# Reading the interface between a minibinder and a GIY-YIG nuclease

The surface this binder covers is built largely from loops and short stretches of helix, rich in arginine and histidine, with a tryptophan and a few acidic side chains. It belongs to a GIY-YIG nuclease family protein from Gammaproteobacteria. The binder is an acidic, helical protein of 70 residues.

Target sequence: MKRSAQPDARPGTYALLLRIAVAEIAFVGRRHRLPLAPGWAVYVGSAFGPGGIAARLAHHRRPVVRPHWHIDYLRRYARLETVWLSHDPSRRECLWAAVLAQDSGGRAPSFRFGASDCRCPAHMYQFGVRPTLAAFAAALESRAPDHATVLEFDLEPG

Starting binder: QTIDELIDEAIYRYLLENGYGDALAALEEGESEEELMADIVEEFTEEQQERLDDYVDEYLREKAREARAQ

Here is the predicted structure of the unmutated complex.
């Protein structure tokens, strides 16, 4: 049984890949309704505080008792299965969101999930078929040849 | 104190320190403080959200260090 390597505390950019098993309308915050289709959601974030990616991912893995961020609400409807991460010293979340939206063909929500001033519509996108790291990394390299390596980690169930 | 309560504390402190004290003081009878804070944060720019998220991460780390030192 192969266990994925653990993310470390270094800062960087990450993506959460969440499996959506059934169609439904998710409530996100007090104001938003998010139609979900079976398939995948990919949410982009960054963690440049002292705890880095490891601390942020520890939060994303705890059971959702009371949501605080948009992603917490989505996690009530979708199972977090995989993380992509990079320790590039620049905040890359807008670049990653652009790749997911424009190159990977992700479907945007009707509101700005996760951010309000990024040049992409949102930091979360839906897919019928799981996007692959290889295709994502190739698109990243095309847009930013100096981008650090992106790693993939599969998470253990609960 | 639960992790959710610590997150609420962190957000509250961040908002006070960053000029939202008057908005927080305008809490109406029957209105949840947590809901008011969420409404304020909903309007944050990307930069504001990044700073809040990093602040919350550090707040939680500081509280964990304090608990271990007890």
């Amino acid at each position: 049984m192969k266990r994925s390597a653990q993310p470390d505390a270094r800062p960087g950019t990450y993506a959460l890949l969440l499996r959506i098993a059934v169609a439904e309308i998710a409530f996100v915050g007090r104001r938003h309704r998010l139609p979900l289709a079976p398939g995948w959601a990919v949410y982009v974030g960054s963690a440049f505080g002292p705890g880095g990616i490891a601390a942020r991912l520890a939060h994303h893995r705890r059971p959702v008792v009371r949501p605080h961020w948009h992603i917490d609400y989505l996690r009530r409807y979708a199972r977090l299965e995989t993380v992509w991460l990079s320790h590039d010293p620049s905040r890359r979340e807008c670049l990653w969101a652009a790749v997911l939206a424009q190159d990977s063909g992700g479907r945007a929500p009707s509101f700005r999930f996760g951010a309000s001033d990024c040049r992409c519509p949102a930091h979360m996108y839906q897919f019928g078929v799981r996007p692959t790291l290889a295709a994502f990394a190739a698109a990243l390299e095309s847009r930013a040849p100096d981008h650090a390596t992106v790693l993939e980690f599969d998470l253990e169930p609960g | 104190q639960t992790i959710d309560e610590l997150i609420d504390e962190a957000i509250y402190r961040y908002l006070l320190e960053n000029g939202y004290g008057d908005a927080l003081a305008a809490l109406e009878e029957g209105e949840s403080e947590e809901e008011l804070m969420a409404d304020i944060v909903e309007e944050f720019t990307e930069e504001q959200q990044e700073r809040l998220d990093d602040y919350v991460d550090e707040y939680l780390r500081e509280k964990a260090r304090e608990a271990r030192a007890q």

All structures and binding effects described here are computed, not measured. Each variant is made from the best design so far and compared with it, and its mutations are carried forward only where stated.

## 1. I7V/E46Y

Binder Ile7 rests against target His68 and Trp69. Binder Glu46 touches target Asp117 and His123, near the negative charges of Asp117 and Glu93. Predicted affinity falls. No reliable bound structure emerges, so the cause is unclear, though the smaller valine may lose packing.

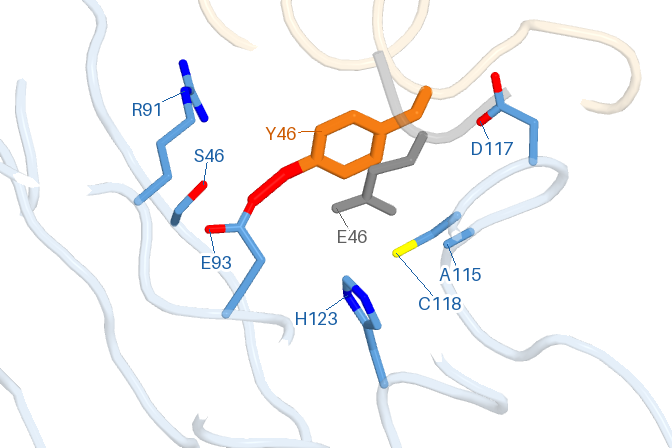
E46Y, with the old side chain in gray, the new in orange, and target residues including Glu93, Asp117 and His123 in blue. Here and below, any dashes link polar atoms that lie close in one sampled model; only those that persist from model to model count as bonds in the text.

## 2. D8Y/E42S

Binder Asp8 forms a salt bridge with target Arg66, and binder Glu42 hydrogen-bonds to target His32 and His70. The predicted effect is negative. The binder's placement becomes uncertain, and losing either carboxylate could be responsible.

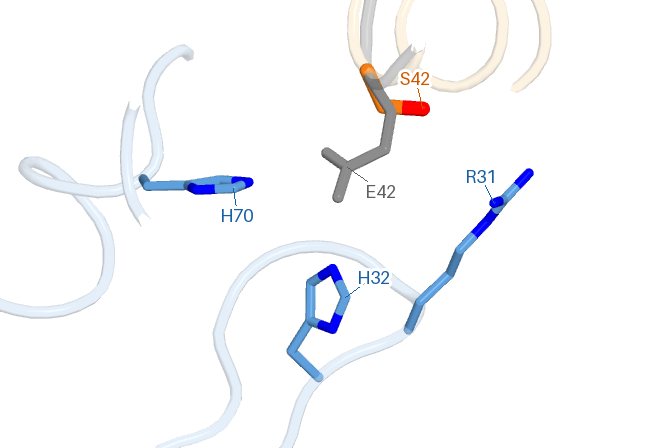
E42S, laid onto the earlier pose beside target Arg31, His32 and His70.

## 3. D39E/E50K

Binder Asp39 pairs with target Arg30, while binder Glu50 pairs with target Arg91 but lies near target Glu93. Predicted affinity drops sharply. Without a dependable structure, repulsion between the new lysine and Arg91 is only a possible explanation.

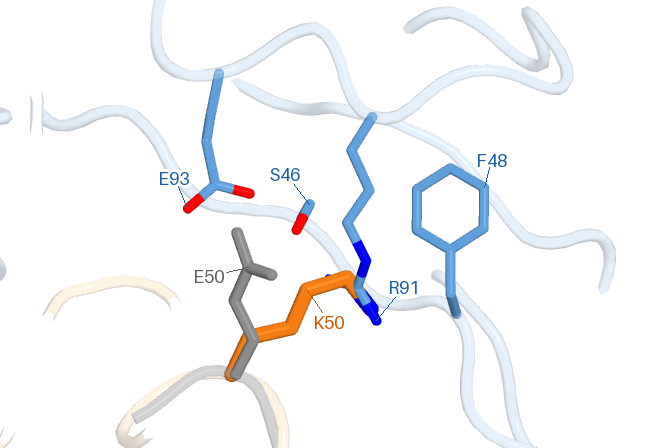
E50K, laid onto the earlier pose near target Arg91 and Glu93.

## 4. E50H/E58L

In the binder's fourth helix, Glu50 sits by target Arg91 and Glu93, and Glu58 lies against target Pro50. Predicted affinity rises, and both mutations are kept.

His50 still touches Arg91 and now hydrogen-bonds to Glu93, replacing a like-charge encounter with a favorable one. Leu58 offers the proline ring a nonpolar partner. Either change could account for the gain.

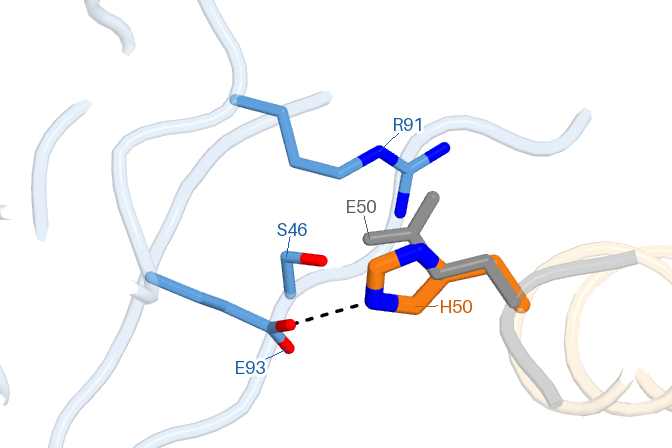
E50H with target Ser46, Arg91 and Glu93.

## 5. D8G/E35D

Binder Asp8 bonds to target Arg66 and His68, and binder Glu35 leans on target Arg30. The modelled interface deteriorates badly. Gly8 only grazes His68, although Asp35 adds contacts with target Gly29 and Tyr73. The lost salt bridge and glycine's poor helix propensity may outweigh those additions.

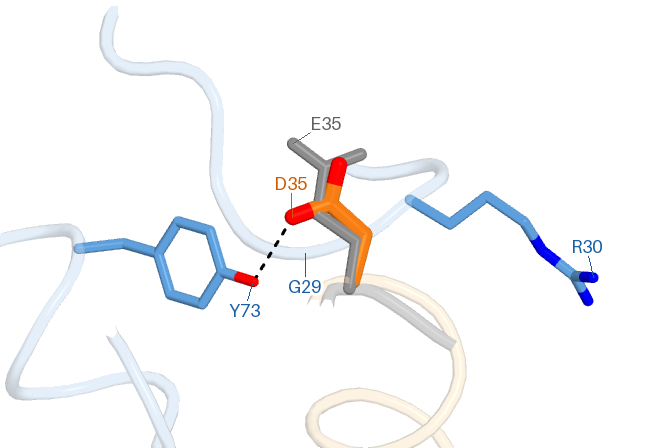
E35D near target Gly29, Arg30 and Tyr73, with the old binder laid onto the new pose.

## 6. D4S/E43Y

Binder Asp4 lies against target Arg66 and His68, and binder Glu43 forms a salt bridge with target Arg31. The pair is predicted to destabilize the complex greatly. No clear binding mode remains, perhaps because two acids facing a basic surface are gone.

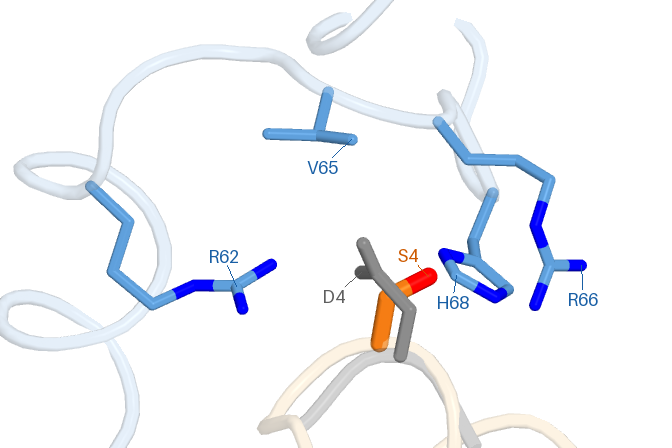
D4S, laid onto the earlier pose beside target Arg62, Arg66 and His68.

## 7. D8E/D57V

Binder Asp8 engages target Arg66 and His68, while binder Asp57 pairs with target Arg56. Predicted affinity decreases steeply, and the geometry is uncertain. Valine cannot form a salt bridge, and glutamate may be too long for position 8, but the effects cannot be separated.

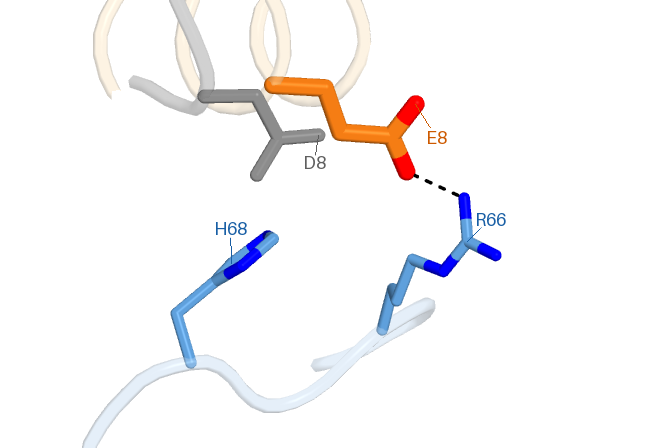
D8E with target Arg66 and His68.

## 8. D4L/E42L

Binder Asp4 contacts target Arg66 and His68. Binder Glu42 touches target Arg31 and hydrogen-bonds to target His32 and His70. The predicted effect is strongly negative, with no trustworthy pose. Leucine offers neither charge nor side-chain hydrogen bonds, which one or both sites may need.

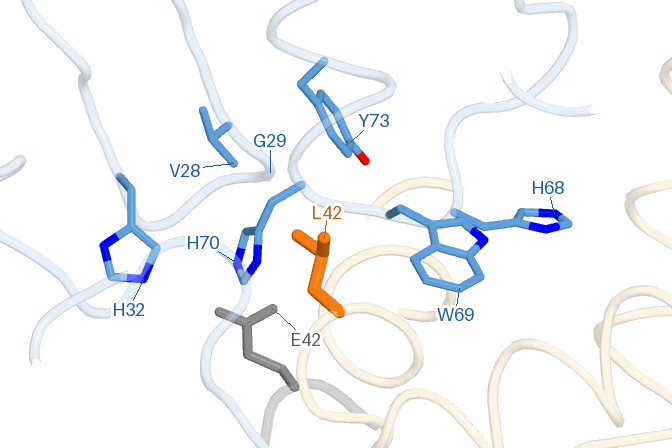
E42L among target residues including His32, His70 and Tyr73.

## 9. E5S/F44Y

Binder Glu5 has no steady target contact, and Phe44, in a binder loop, makes a backbone hydrogen bond with target Arg112. Predicted affinity falls heavily. The complex cannot be modelled reliably, and the earlier contacts do not explain the loss.

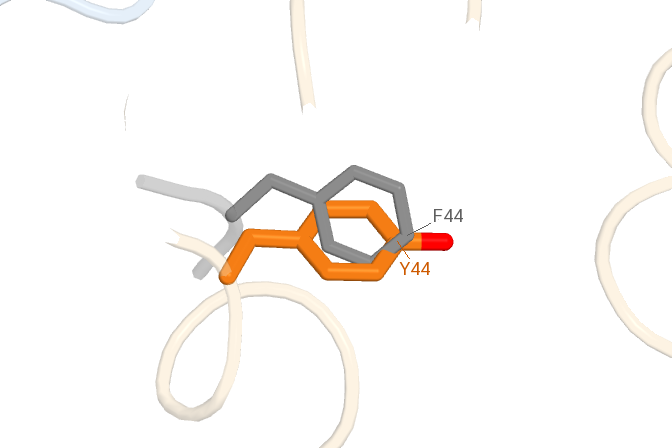
F44Y, laid onto the earlier pose, with no target residue close enough to draw.

## 10. T45Y

Thr45, in the same binder loop, only brushes target Ala115. This mutation is predicted to destabilize the complex severely, leaving the binder without a settled position. The loop may not accommodate a bulky ring.

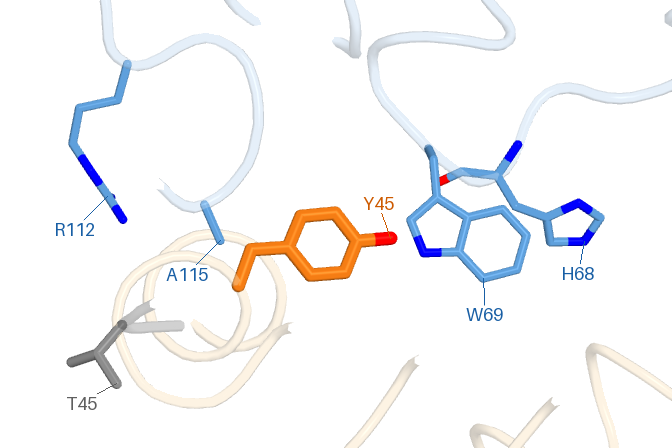
T45Y, laid onto the earlier pose near target His68, Trp69, Arg112 and Ala115.

## 11. E46A

Binder Glu46 contacts target Ala115, Ser116 and His123, close to the target's acidic Glu93 and Asp117. The modelled interface improves, and E46A is carried forward.

Ala46 nestles against Ala115 and Asp117, with a backbone hydrogen bond to the latter. Relief of charge repulsion probably outweighs the lost hydrogen bond to His123. Tyrosine also removes the charge in variant 1, but it is much larger and comes with a second mutation.

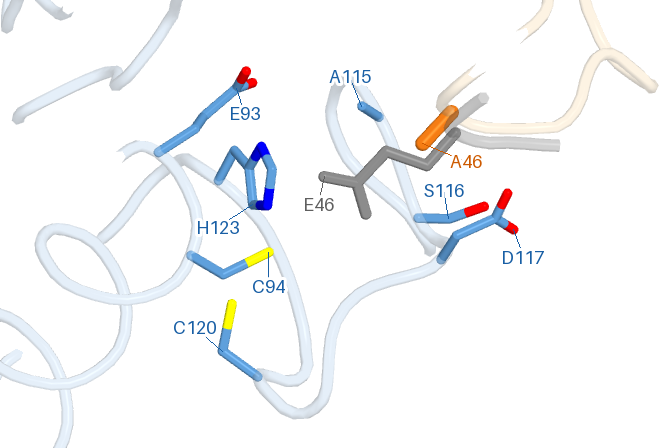
E46A among target residues including Glu93, Ala115, Asp117 and His123.

## 12. D8L/H50E

Binder Asp8 bonds to target Arg66 and His68, and binder His50 touches target Arg91 and hydrogen-bonds to target Glu93. Predicted affinity falls steeply. No convincing pose is found, but the pair plausibly both removes an attraction to Arg66 and restores repulsion from Glu93.

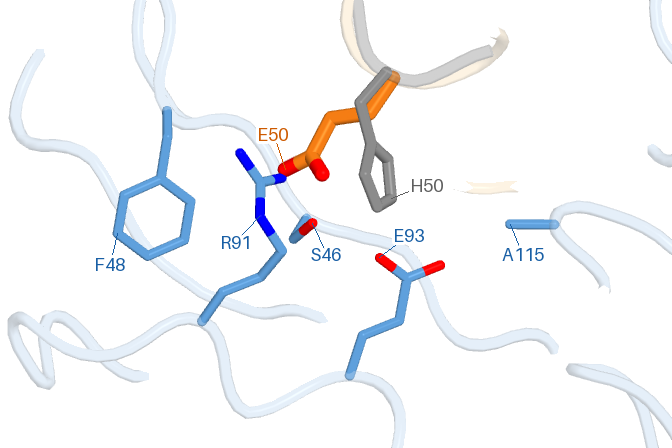
H50E, laid onto the earlier pose near target Arg91 and Glu93.

## 13. T45Y/L58F

Binder Thr45 now lightly touches target Asp117, and binder Leu58 rests on target Pro50. The predicted effect is strongly negative, and the bound arrangement is unresolved. Given variant 10, T45Y may suffice to explain this, so little can be said about Phe58.

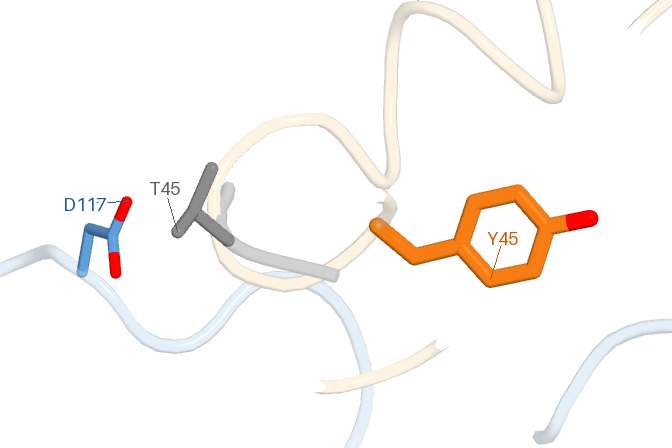
T45Y, laid onto the earlier pose beside target Asp117.

## 14. E42Y

Binder Glu42 lies against target Arg31 and hydrogen-bonds to target His32 and His70. The modelled interface deteriorates greatly.

Tyr42 contacts target Val28, His32, His70, Phe111 and Arg112, yet the carboxylate's bonds to the histidines are gone. Binder Glu35 and Glu43 also lose salt bridges to target Arg30 and Arg31. Extra packing apparently cannot replace this polar network.

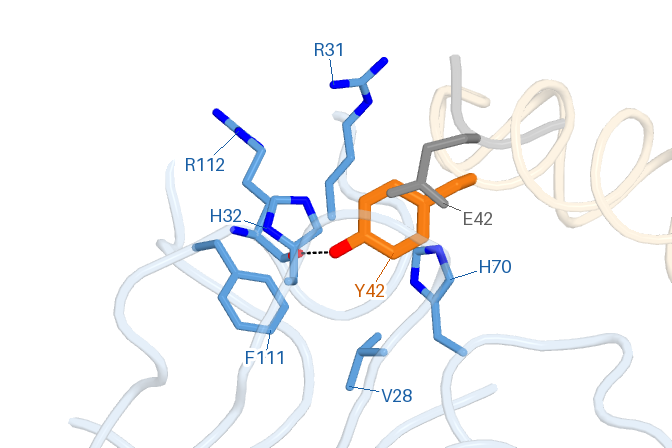
E42Y among target residues including Val28, His32, His70 and Phe111.

## 15. D39I

Binder Asp39 forms salt bridges with target Arg30 and Arg31. Predicted affinity decreases. Ile39 still touches Arg30 but cannot pair with its charge, and binder Glu42 loses its hydrogen bond to target His70. The aspartate may help hold the third helix in position.

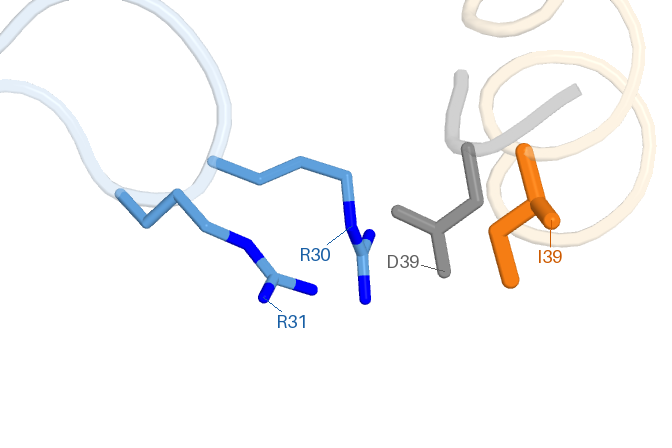
D39I with target Arg30 and Arg31.

## 16. D53M/R61L

Binder Asp53 touches and hydrogen-bonds to target Trp69, and binder Arg61 hydrogen-bonds to the backbone of target Pro50. Predicted affinity increases, and both mutations are kept.

Met53 lies against target Arg56 and Trp69, and Leu61 meets target Ala55. Binder Ile11 and Leu52 also reach Trp69, while binder Ile7 trades it for target His59. Better nonpolar cover of the tryptophan is a likely reason, although neither mutation is tested alone.

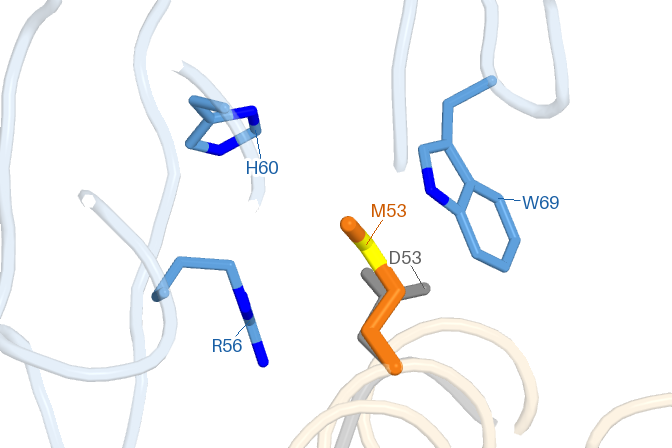
D53M with target Arg56, His60 and Trp69.

## What this target wants from a binder

The best design overall is variant 16, which carries E46A/H50/M53-containing helix 4 through the mutations E46A/E50H/D53M/E58L/R61L. Its predicted affinity is far above that of the start, and its interface is modelled with confidence.

Final binder: QTIDELIDEAIYRYLLENGYGDALAALEEGESEEELMADIVEEFTAEQQHRLMDYVDLYLLEKAREARAQ

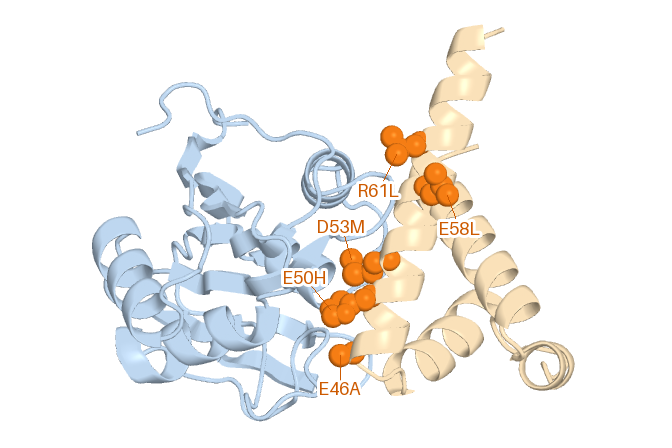
The final complex, with the target in pale blue, the binder in pale orange, and side chains that differ from the start as orange spheres.

The predictions favor acids opposite most of the target's contacted arginines. Binder Asp4 and Asp8 pair with target Arg62 and Arg66, binder Asp39 with target Arg30, and binder Asp54 and Asp57 with target Arg56. Binder Glu42 links target His32 and His70. Single mutations support Asp39 and Glu42, while the others rest on paired mutations or contacts alone.

Near target Glu93 and Asp117, the predictions favor a small neutral residue at binder position 46 and a hydrogen-bonding histidine at 50. Nonpolar side chains appear to suit binder positions 53, 58 and 61, facing target Trp69, Pro50 and Ala55.

They disfavor acids beside the target's acidic patch, tyrosine at binder position 45, and trading the polar bonds of positions 39 and 42 for extra packing.